# Tuning a nanobody against a YgiT-type zinc finger

Our target is a YgiT-type zinc finger domain protein from the Terrabacteria group, possibly just one domain of it. We start from a 122-residue nanobody for which the model finds no convincing way to sit on that target. Every structure and outcome here is computed, with nothing measured at the bench.

Target sequence: MFRCQKCKKWLKNITTETDVVYDGTIYHATNVPAKICPECGKITIYEIIQERIVQYATQRNVKNIDYAECENEEASASQLIL

Starting nanobody: QVQLVESGGGLVQPGGSLRLSCAASGFSIRMATVGWYRQAPGKQRELVARFHQLLPPTYADSVKGRFTISGDNAKNTVYLQMNSLKPEDTAVYYCNAEKHNPFSDDDSYNYWGQGTQVTVSS

Computed backbone of the complex, before any changes:
Amino acid sequence: MFRCQKCKKWLKNITTETDVVYDGTIYHATNVPAKICPECGKITIYEIIQERIVQYATQRNVKNIDYAECENEEASASQLIL
Amino acid sequence: QVQLVESGGGLVQPGGSLRLSCAASGFSIRMATVGWYRQAPGKQRELVARFHQLLPPTYADSVKGRFTISGDNAKNTVYLQMNSLKPEDTAVYYCNAEKHNPFSDDDSYNYWGQGTQVTVSS
Repeated sequence: MFRCQKCKKWLKNITTETDVVYDGTIYHATNVPAKICPECGKITIYEIIQERIVQYATQRNVKNIDYAECENEEASASQLIL
Repeated sequence: QVQLVESGGGLVQPGGSLRLSCAASGFSIRMATVGWYRQAPGKQRELVARFHQLLPPTYADSVKGRFTISGDNAKNTVYLQMNSLKPEDTAVYYCNAEKHNPFSDDDSYNYWGQGTQVTVSS
């Protein structure tokens, strides 16, 4: 758990929506895990999440995804392979 | 193009009420921190209230219990309900939006409206 660099407050975990631009295409994701500063409202999404948004959207050939649902689908598929 | 347009100002008697609107275009208020500021003649601009959809609102001590900030995502508009108005609330009220890129620490943008006059006659 990290602190806001500006406000020094502990960041809170949230879900949010965001757009990601990749190779000229705009992808939209909902239920994305993020951090928010409770003082200034700055939202931070880790780079790995950004990469997964693009991966999930391109794998499904769509421009709009529910990130949490994609995570659940991937986890279920991995358990079947084990 | 980002634009903030304030409205709802006017002349009101002490104890009266007004509702200010800040209509945003060119970005979604869901992704921003929106604040109301005010500036009386000869004074510095001061924060009145701050809104973020994912946080409790904040207020200046001088307006707590009298003013309420809220947002309407469908209209992309932030409101300031001002009750129990006092002559010292007389000022130009400005809307501010701060937006930053959640994937970059360095990208932060501030936008200001042109302001709306609130006059509380004593």

Residues are numbered sequentially along each chain, without an antibody numbering scheme. Mutations are always in the binder, and each design is built on and compared with the current lead, the best so far.

## 1. S28L, L54G and L55I

Binder Ser28 lies in CDR1, and Leu54 and Leu55 in CDR2, none with known contacts. What do these mutations do to predicted binding?

Result: They impair it. The binder still has no reliable placement, so contacts offer no explanation. The starting design stays.

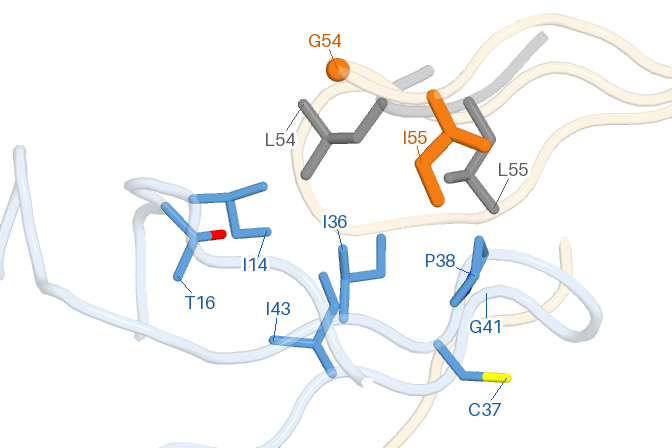
L55I and L54G near target Ile14, Ile36 and Pro38, with old side chains gray, new ones orange and target residues blue. These views use one predicted model apiece and draw its polar contacts as dashes; the text follows the consensus of the predictions, so the two can differ.

## 2. R50F

Binder Arg50, in CDR2, also has no assignable partner. Could you say whether R50F is predicted to attach better?

Result: No, less well. Trading a positive charge for an aromatic ring leaves the pose unresolved and the cause unknown.

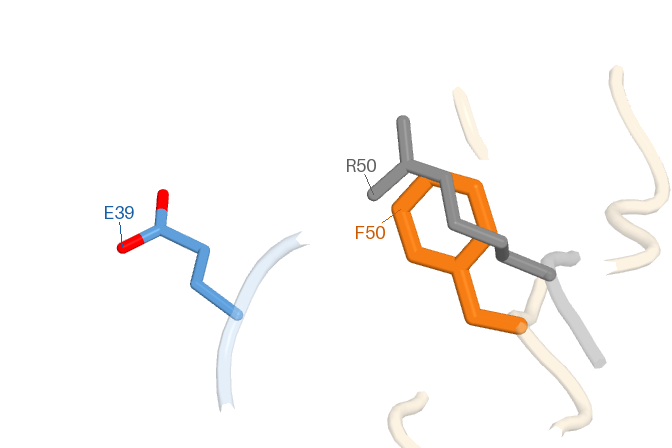
R50F with target Glu39.

## 3. L54Y

We return to binder Leu54, whose partners are unknown. Does L54Y impair predicted binding?

Result: No, it improves it, and a credible pose appears. Tyr54 rests against target Ile14, Thr16, Ile36 and Ile43, and hydrogen-bonds to Thr16 and the Thr15 backbone. A ring with a polar tip probably suits these strands, which mix greasy and polar groups. This becomes the current lead.

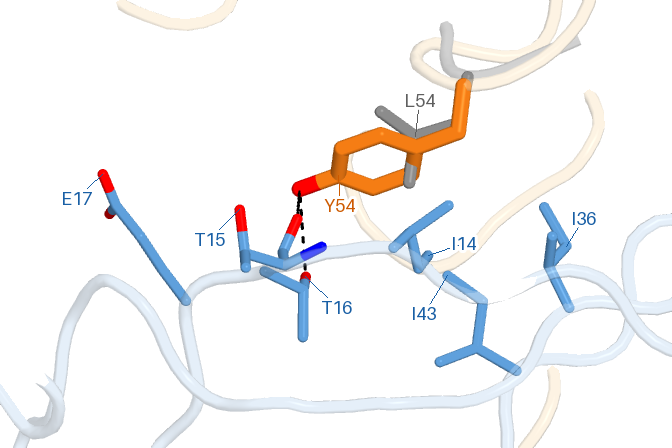
L54Y among target Ile14, Thr15, Thr16, Ile36 and Ile43.

## 4. P102H and S104W

In CDR3, binder Pro102 contacts target Ile43 and Ile45, with a backbone-to-backbone hydrogen bond to Ile45. Binder Ser104 bonds through its backbone to target Lys42. Is this variant a stronger predicted binder than the current lead?

Result: No, weaker, and its placement becomes uncertain. Either larger side chain might disturb the loop's fit.

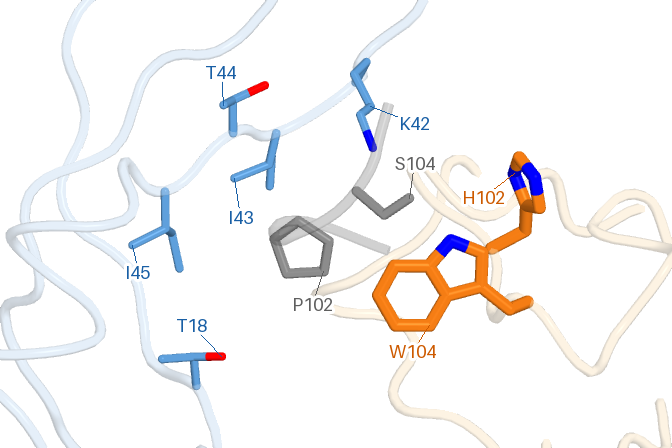
P102H and S104W laid onto the earlier pose, near target Lys42, Ile43 and Ile45.

## 5. Y54F

Y54F removes only the hydroxyl of binder Tyr54, the residue bonding to target Thr15 and Thr16. Is the effect on predicted affinity positive, negative or null?

Result: Negative. The model no longer settles on a pose, suggesting that the polar tip helps locate the binder.

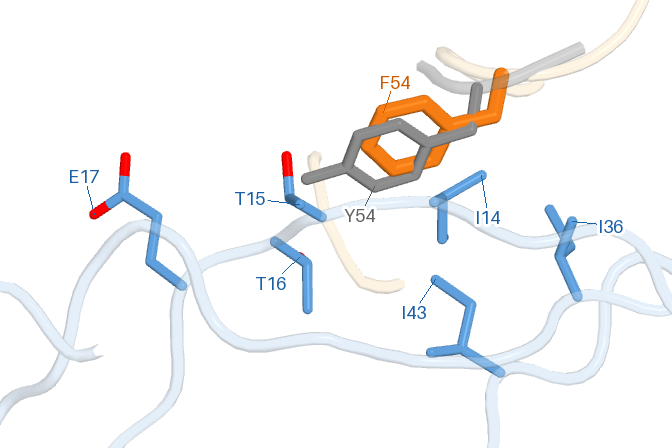
Y54F beside target Ile14, Thr15 and Thr16.

## 6. P102L

Binder Pro102 lies against target Ile43 and Ile45. If we make P102L alone, do we lose predicted affinity?

Result: Yes, it falls, and the pose becomes unreliable. Leucine is hydrophobic too, so proline's likely contribution is its ring, which restrains the backbone where the chains meet.

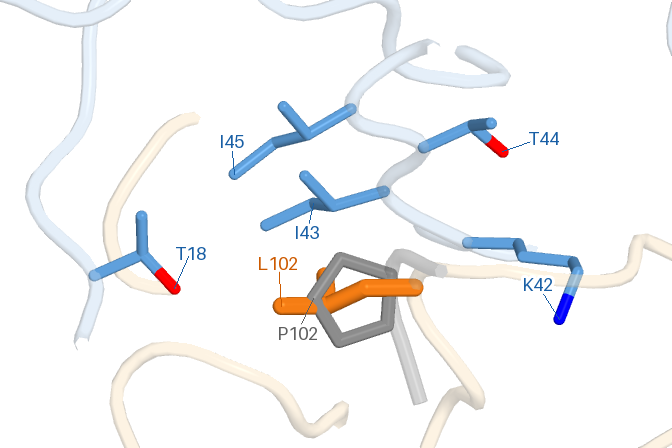
P102L near target Ile43, Thr44 and Ile45.

## 7. F103S

Binder Phe103, in CDR3, covers target Val20, Ile45 and the helix residue Gln50. What does F103S do to predicted binding?

Result: It impairs it, leaving no dependable pose. Serine is presumably too small and polar to bury this patch.

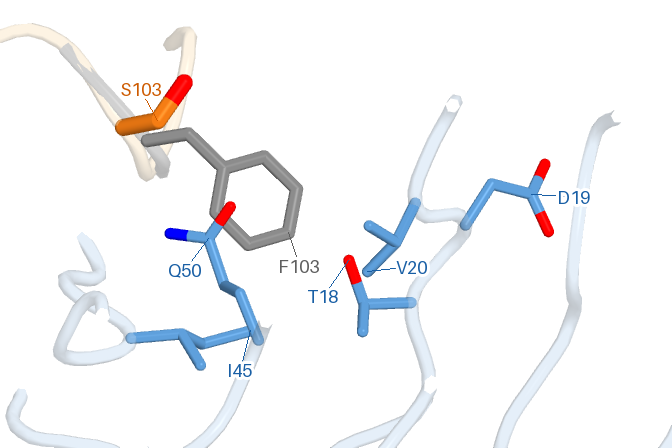
F103S facing target Val20, Ile45 and Gln50.

## 8. M31F

Binder Met31, in CDR1, touches target Thr16 and Ile43. With M31F, is the binder expected to attach better?

Result: Yes, it is. Phe31 keeps both partners and reaches target Thr18, although binder His52 loses contact with target Ile36. A broad, rigid ring may cover the strands better than flexible methionine. We carry M31F forward.

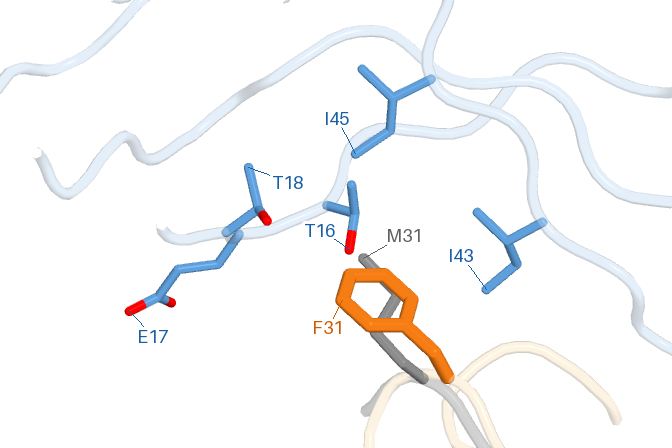
M31F against target Thr16, Thr18 and Ile43.

## 9. Y54F with Phe31 in place

Binder Tyr54 now contacts target Ile14, Thr16 and Ile43, hydrogen-bonding to Thr16. Does Y54F impair predicted binding in this setting?

Result: Yes, severely. Phe54 lies against target Ile14, Ile36 and Ile43 but loses Thr16 altogether. Hydrophobic packing apparently cannot replace the polar link.

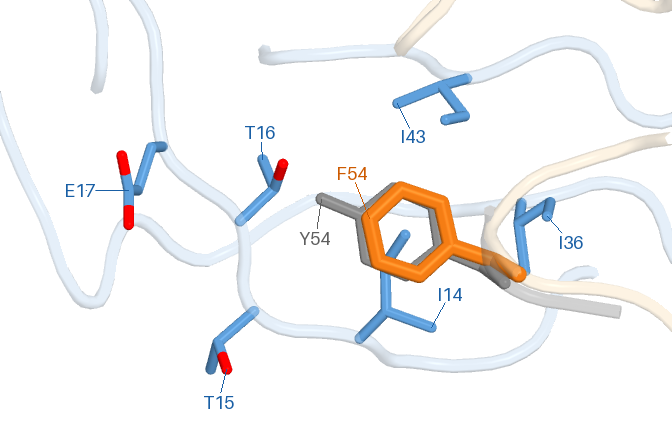
Y54F among target Ile14, Thr16, Ile36 and Ile43.

## 10. H100Y and S108A

In CDR3, binder His100 leans on target Lys42 and hydrogen-bonds to the Ile43 backbone, while binder Ser108 has no lasting partner. Is this variant a stronger predicted binder?

Result: No, about equivalent. Tyr100 contacts target Gly41, Lys42 and Ile43, bonding to the Gly41 and Ile43 backbones. Binder Ala108 stays free, and Pro102 loses target Ile43, so gains and losses may cancel. The current lead stays.

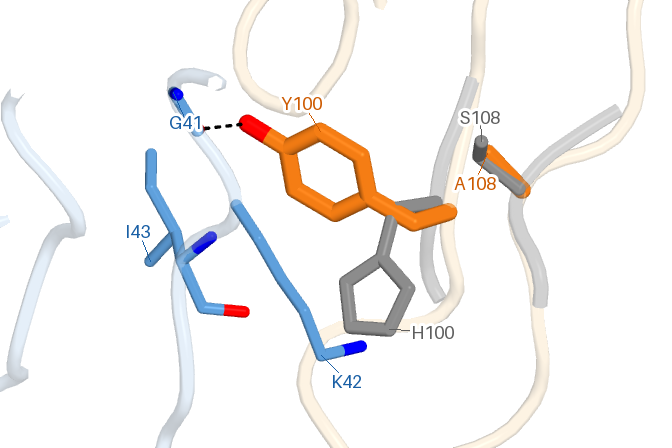
H100Y and S108A, with target Gly41, Lys42 and Ile43.

## 11. Q53N and H100Y

Binder Gln53, in CDR2, makes no consistent contact, and binder His100 engages target Lys42 and Ile43. Is the pair's effect on predicted affinity positive, negative or null?

Result: Negative. Asn53 finds no partner, and Tyr100 touches only target Lys42. This design cannot apportion the loss.

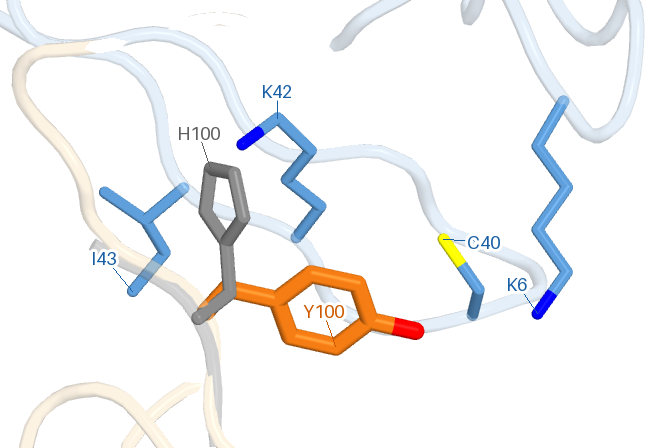
H100Y near target Cys40, Lys42 and Ile43.

## 12. H100Y

Now only binder His100 changes, beside target Lys42 and Ile43. If we make H100Y, do we lose predicted affinity?

Result: No, it is about the same. Tyr100 again touches only Lys42, so histidine's backbone hydrogen bond seems dispensable. This points to Q53N in the previous loss, though contacts do not show why. We keep His100.

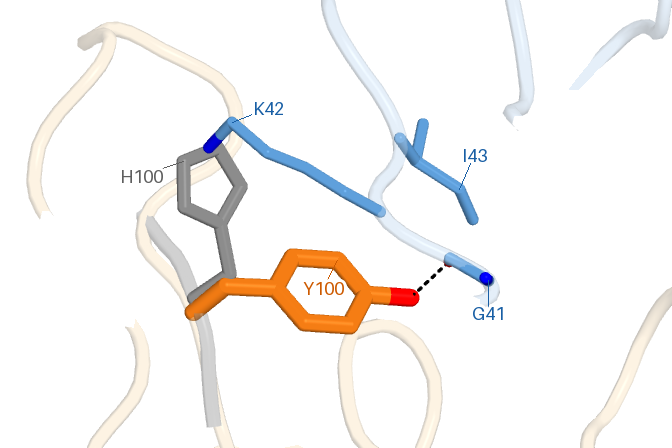
H100Y alongside target Gly41, Lys42 and Ile43.

## 13. H100Q, P102V and F103L

Binder His100 and Pro102 run along target Lys42, Ile43 and Ile45, while binder Phe103 covers target Thr18, Val20, Ile45 and Gln50. What do these mutations do to predicted binding?

Result: They impair it greatly. Gln100 bonds to the target's Gly41 and Ile43 backbones, and Val102 keeps the Ile45 backbone bond but loses its packing there. Leu103 gains a backbone bond to Gln50 yet gives up Thr18 and Val20. Lost hydrophobic coverage is a plausible cause, though no mutation is isolated.

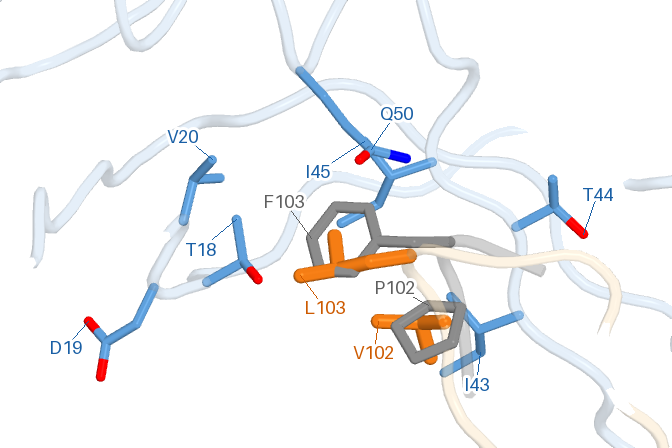
F103L and P102V near target Thr18, Val20, Ile45 and Gln50.

## 14. K99A and H100Y

Binder Lys99, in CDR3, has no regular partner, while His100 meets target Lys42 and Ile43. Could you say whether this variant is predicted to attach better?

Result: Yes, it is, and both mutations join the current lead. Ala99 makes no contact, but Tyr100 packs against target Lys42 and Ile43 and bonds to the Gly41 and Ile43 backbones. Binder Asp106 gains a backbone bond to Lys42, while Pro102 loses Ile43. Since H100Y alone was neutral, K99A appears to matter, perhaps by reshaping the loop or removing positive charge.

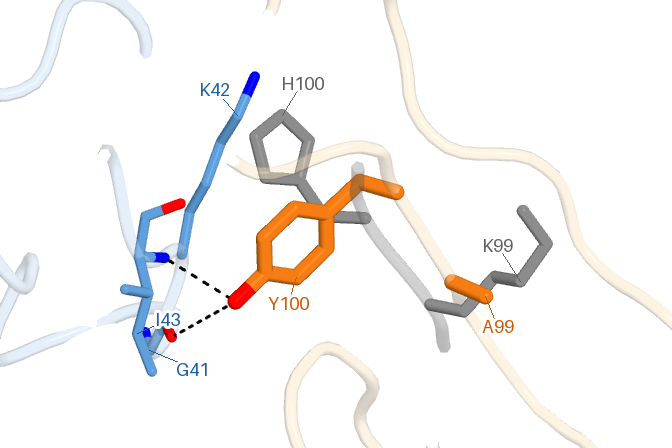
H100Y and K99A, with target Gly41, Lys42 and Ile43.

## 15. Y54G

Binder Tyr54 contacts target Ile14, Thr16, Ile36 and Ile43, still bonding to Thr16. Does Y54G impair predicted binding?

Result: Yes, drastically, and no trustworthy pose remains. Glycine offers neither packing surface nor a polar tip, and the other loops seem unable to compensate.

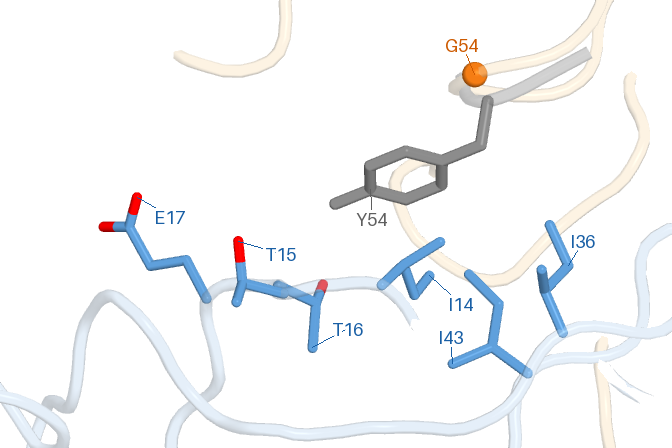
Y54G laid onto the earlier pose, near target Ile14, Thr16, Ile36 and Ile43.

## 16. R30S, Y100G and D106L

Binder Arg30, in CDR1, forms a salt bridge with target Glu17. Binder Tyr100 engages target Gly41 through Ile43, and Asp106 bonds through its backbone to target Lys42. Is this variant a stronger predicted binder?

Result: No, far weaker. Ser30 only grazes target Ile43, and Gly100 and Leu106 scarcely reach Lys42. Binder Phe31 also loses target Thr18. New contacts from binder His52, Asn101 and Pro102 apparently cannot offset these combined losses.

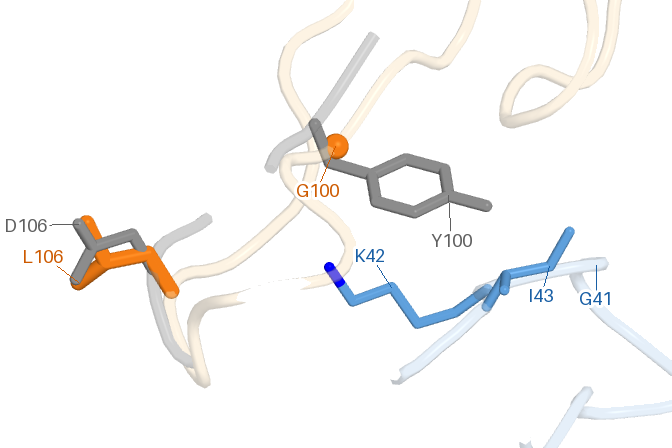
Y100G and D106L near target Gly41, Lys42 and Ile43.

## 17. Y54K and Y100M

Binder Tyr54 bonds to target Thr16 amid the isoleucines, and binder Tyr100 lies along target Gly41 through Ile43. Is the effect on predicted affinity positive, negative or null?

Result: Roughly null, so the current lead stays. Lys54 contacts target Thr16 and Ile36 and bonds to the Thr15 backbone, while Met100 lies against target Gly41 and Lys42. Binder Asn101 and Ser104 take over Asp106's bonding to Lys42, and Phe31 loses Thr16. Lysine may mimic tyrosine by pairing a long hydrocarbon stem with a polar end.

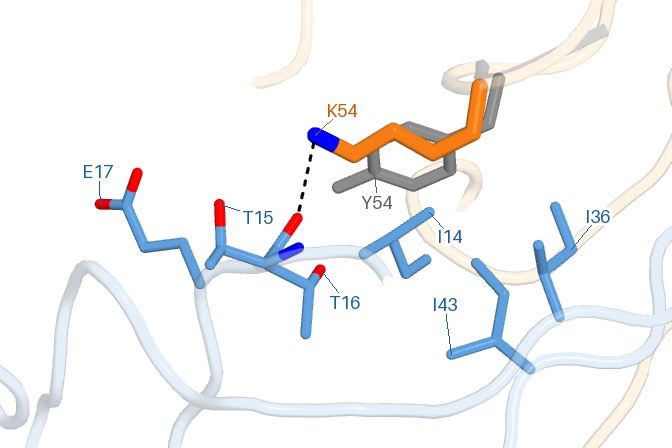
Y54K beside target Thr15, Thr16 and Ile36.

## 18. R30L, Y54Q and F103S

Binder Arg30 pairs with target Glu17, Tyr54 bonds to target Thr16, and Phe103 covers the patch around target Val20. If we make these mutations, do we lose predicted affinity?

Result: Yes, it falls. Leu30 touches Glu17 without a salt bridge, and Ser103 merely hydrogen-bonds to target Gln50. Gln54 contacts target Ile14 and Ile36 and bonds to the Thr15 backbone, while binder Phe31 trades target Thr16 for Ile45. F103S hurt on its own earlier and probably contributes, so glutamine cannot be judged separately.

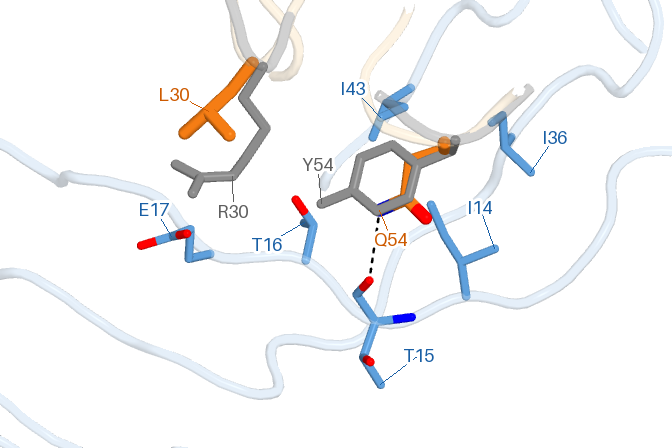
Y54Q and R30L near target Ile14, Thr15, Glu17 and Ile36.

## 19. S104T, S108A and Y109E

In CDR3, binder Ser104 just brushes target Lys42, and Ser108 and Tyr109 have no persistent contacts. What do these mutations do to predicted binding?

Result: They enhance it, and all three are kept. Thr104 still only brushes Lys42, and Ala108 and Glu109 remain unengaged. Binder His52 gains target Ile43, while Tyr100 loses that contact and both backbone bonds. These contacts do not explain the gain, which might reflect loop shape or charge.

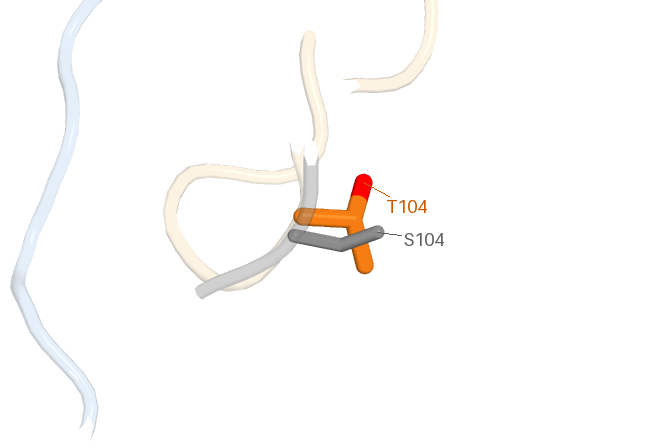
S104T, with no target residue close enough to be drawn.

## The overall best design

Design 19 is the best, carrying M31F, L54Y, K99A, H100Y, S104T, S108A and Y109E. It is predicted to bind far better than the start, with a confidently modelled interface.

Final nanobody: QVQLVESGGGLVQPGGSLRLSCAASGFSIRFATVGWYRQAPGKQRELVARFHQYLPPTYADSVKGRFTISGDNAKNTVYLQMNSLKPEDTAVYYCNAEAYNPFTDDDAENYWGQGTQVTVSS

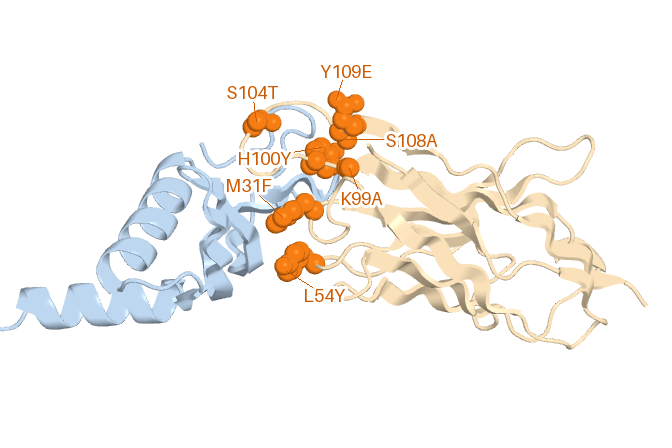
The final complex, with the target pale blue, the binder pale orange and side chains changed from the start as orange spheres.

## What this target wants

The predictions favor covering the target's hydrophobic strand surface while meeting its polar groups. Binder position 54 wants a long side chain with a hydrogen-bonding tip: tyrosine spans target Ile14, Thr16 and Ile43, and lysine is tolerated alongside Met100. Phenylalanine is favored at binder position 31, over target Thr16 and Ile43, and at 103, over Thr18, Val20, Ile45 and Gln50. Proline is favored at binder position 102, pairing backbones with target Ile45.

Around this core, binder Arg30 forms a salt bridge with target Glu17, His52 meets Gly41 and Ile43, Leu55 covers Ile36 and Pro38, and Tyr100 and Asp106 engage Lys42. Their individual importance is less certain, and position 100 accepts some variety.

The predictions argue against phenylalanine or glycine at binder position 54, replacing Pro102, shrinking Phe103 and probably shortening Gln53. They also favor exploring CDR3 positions with little direct contact, where Ala99 and the combination of Thr104, Ala108 and Glu109 accompany gains.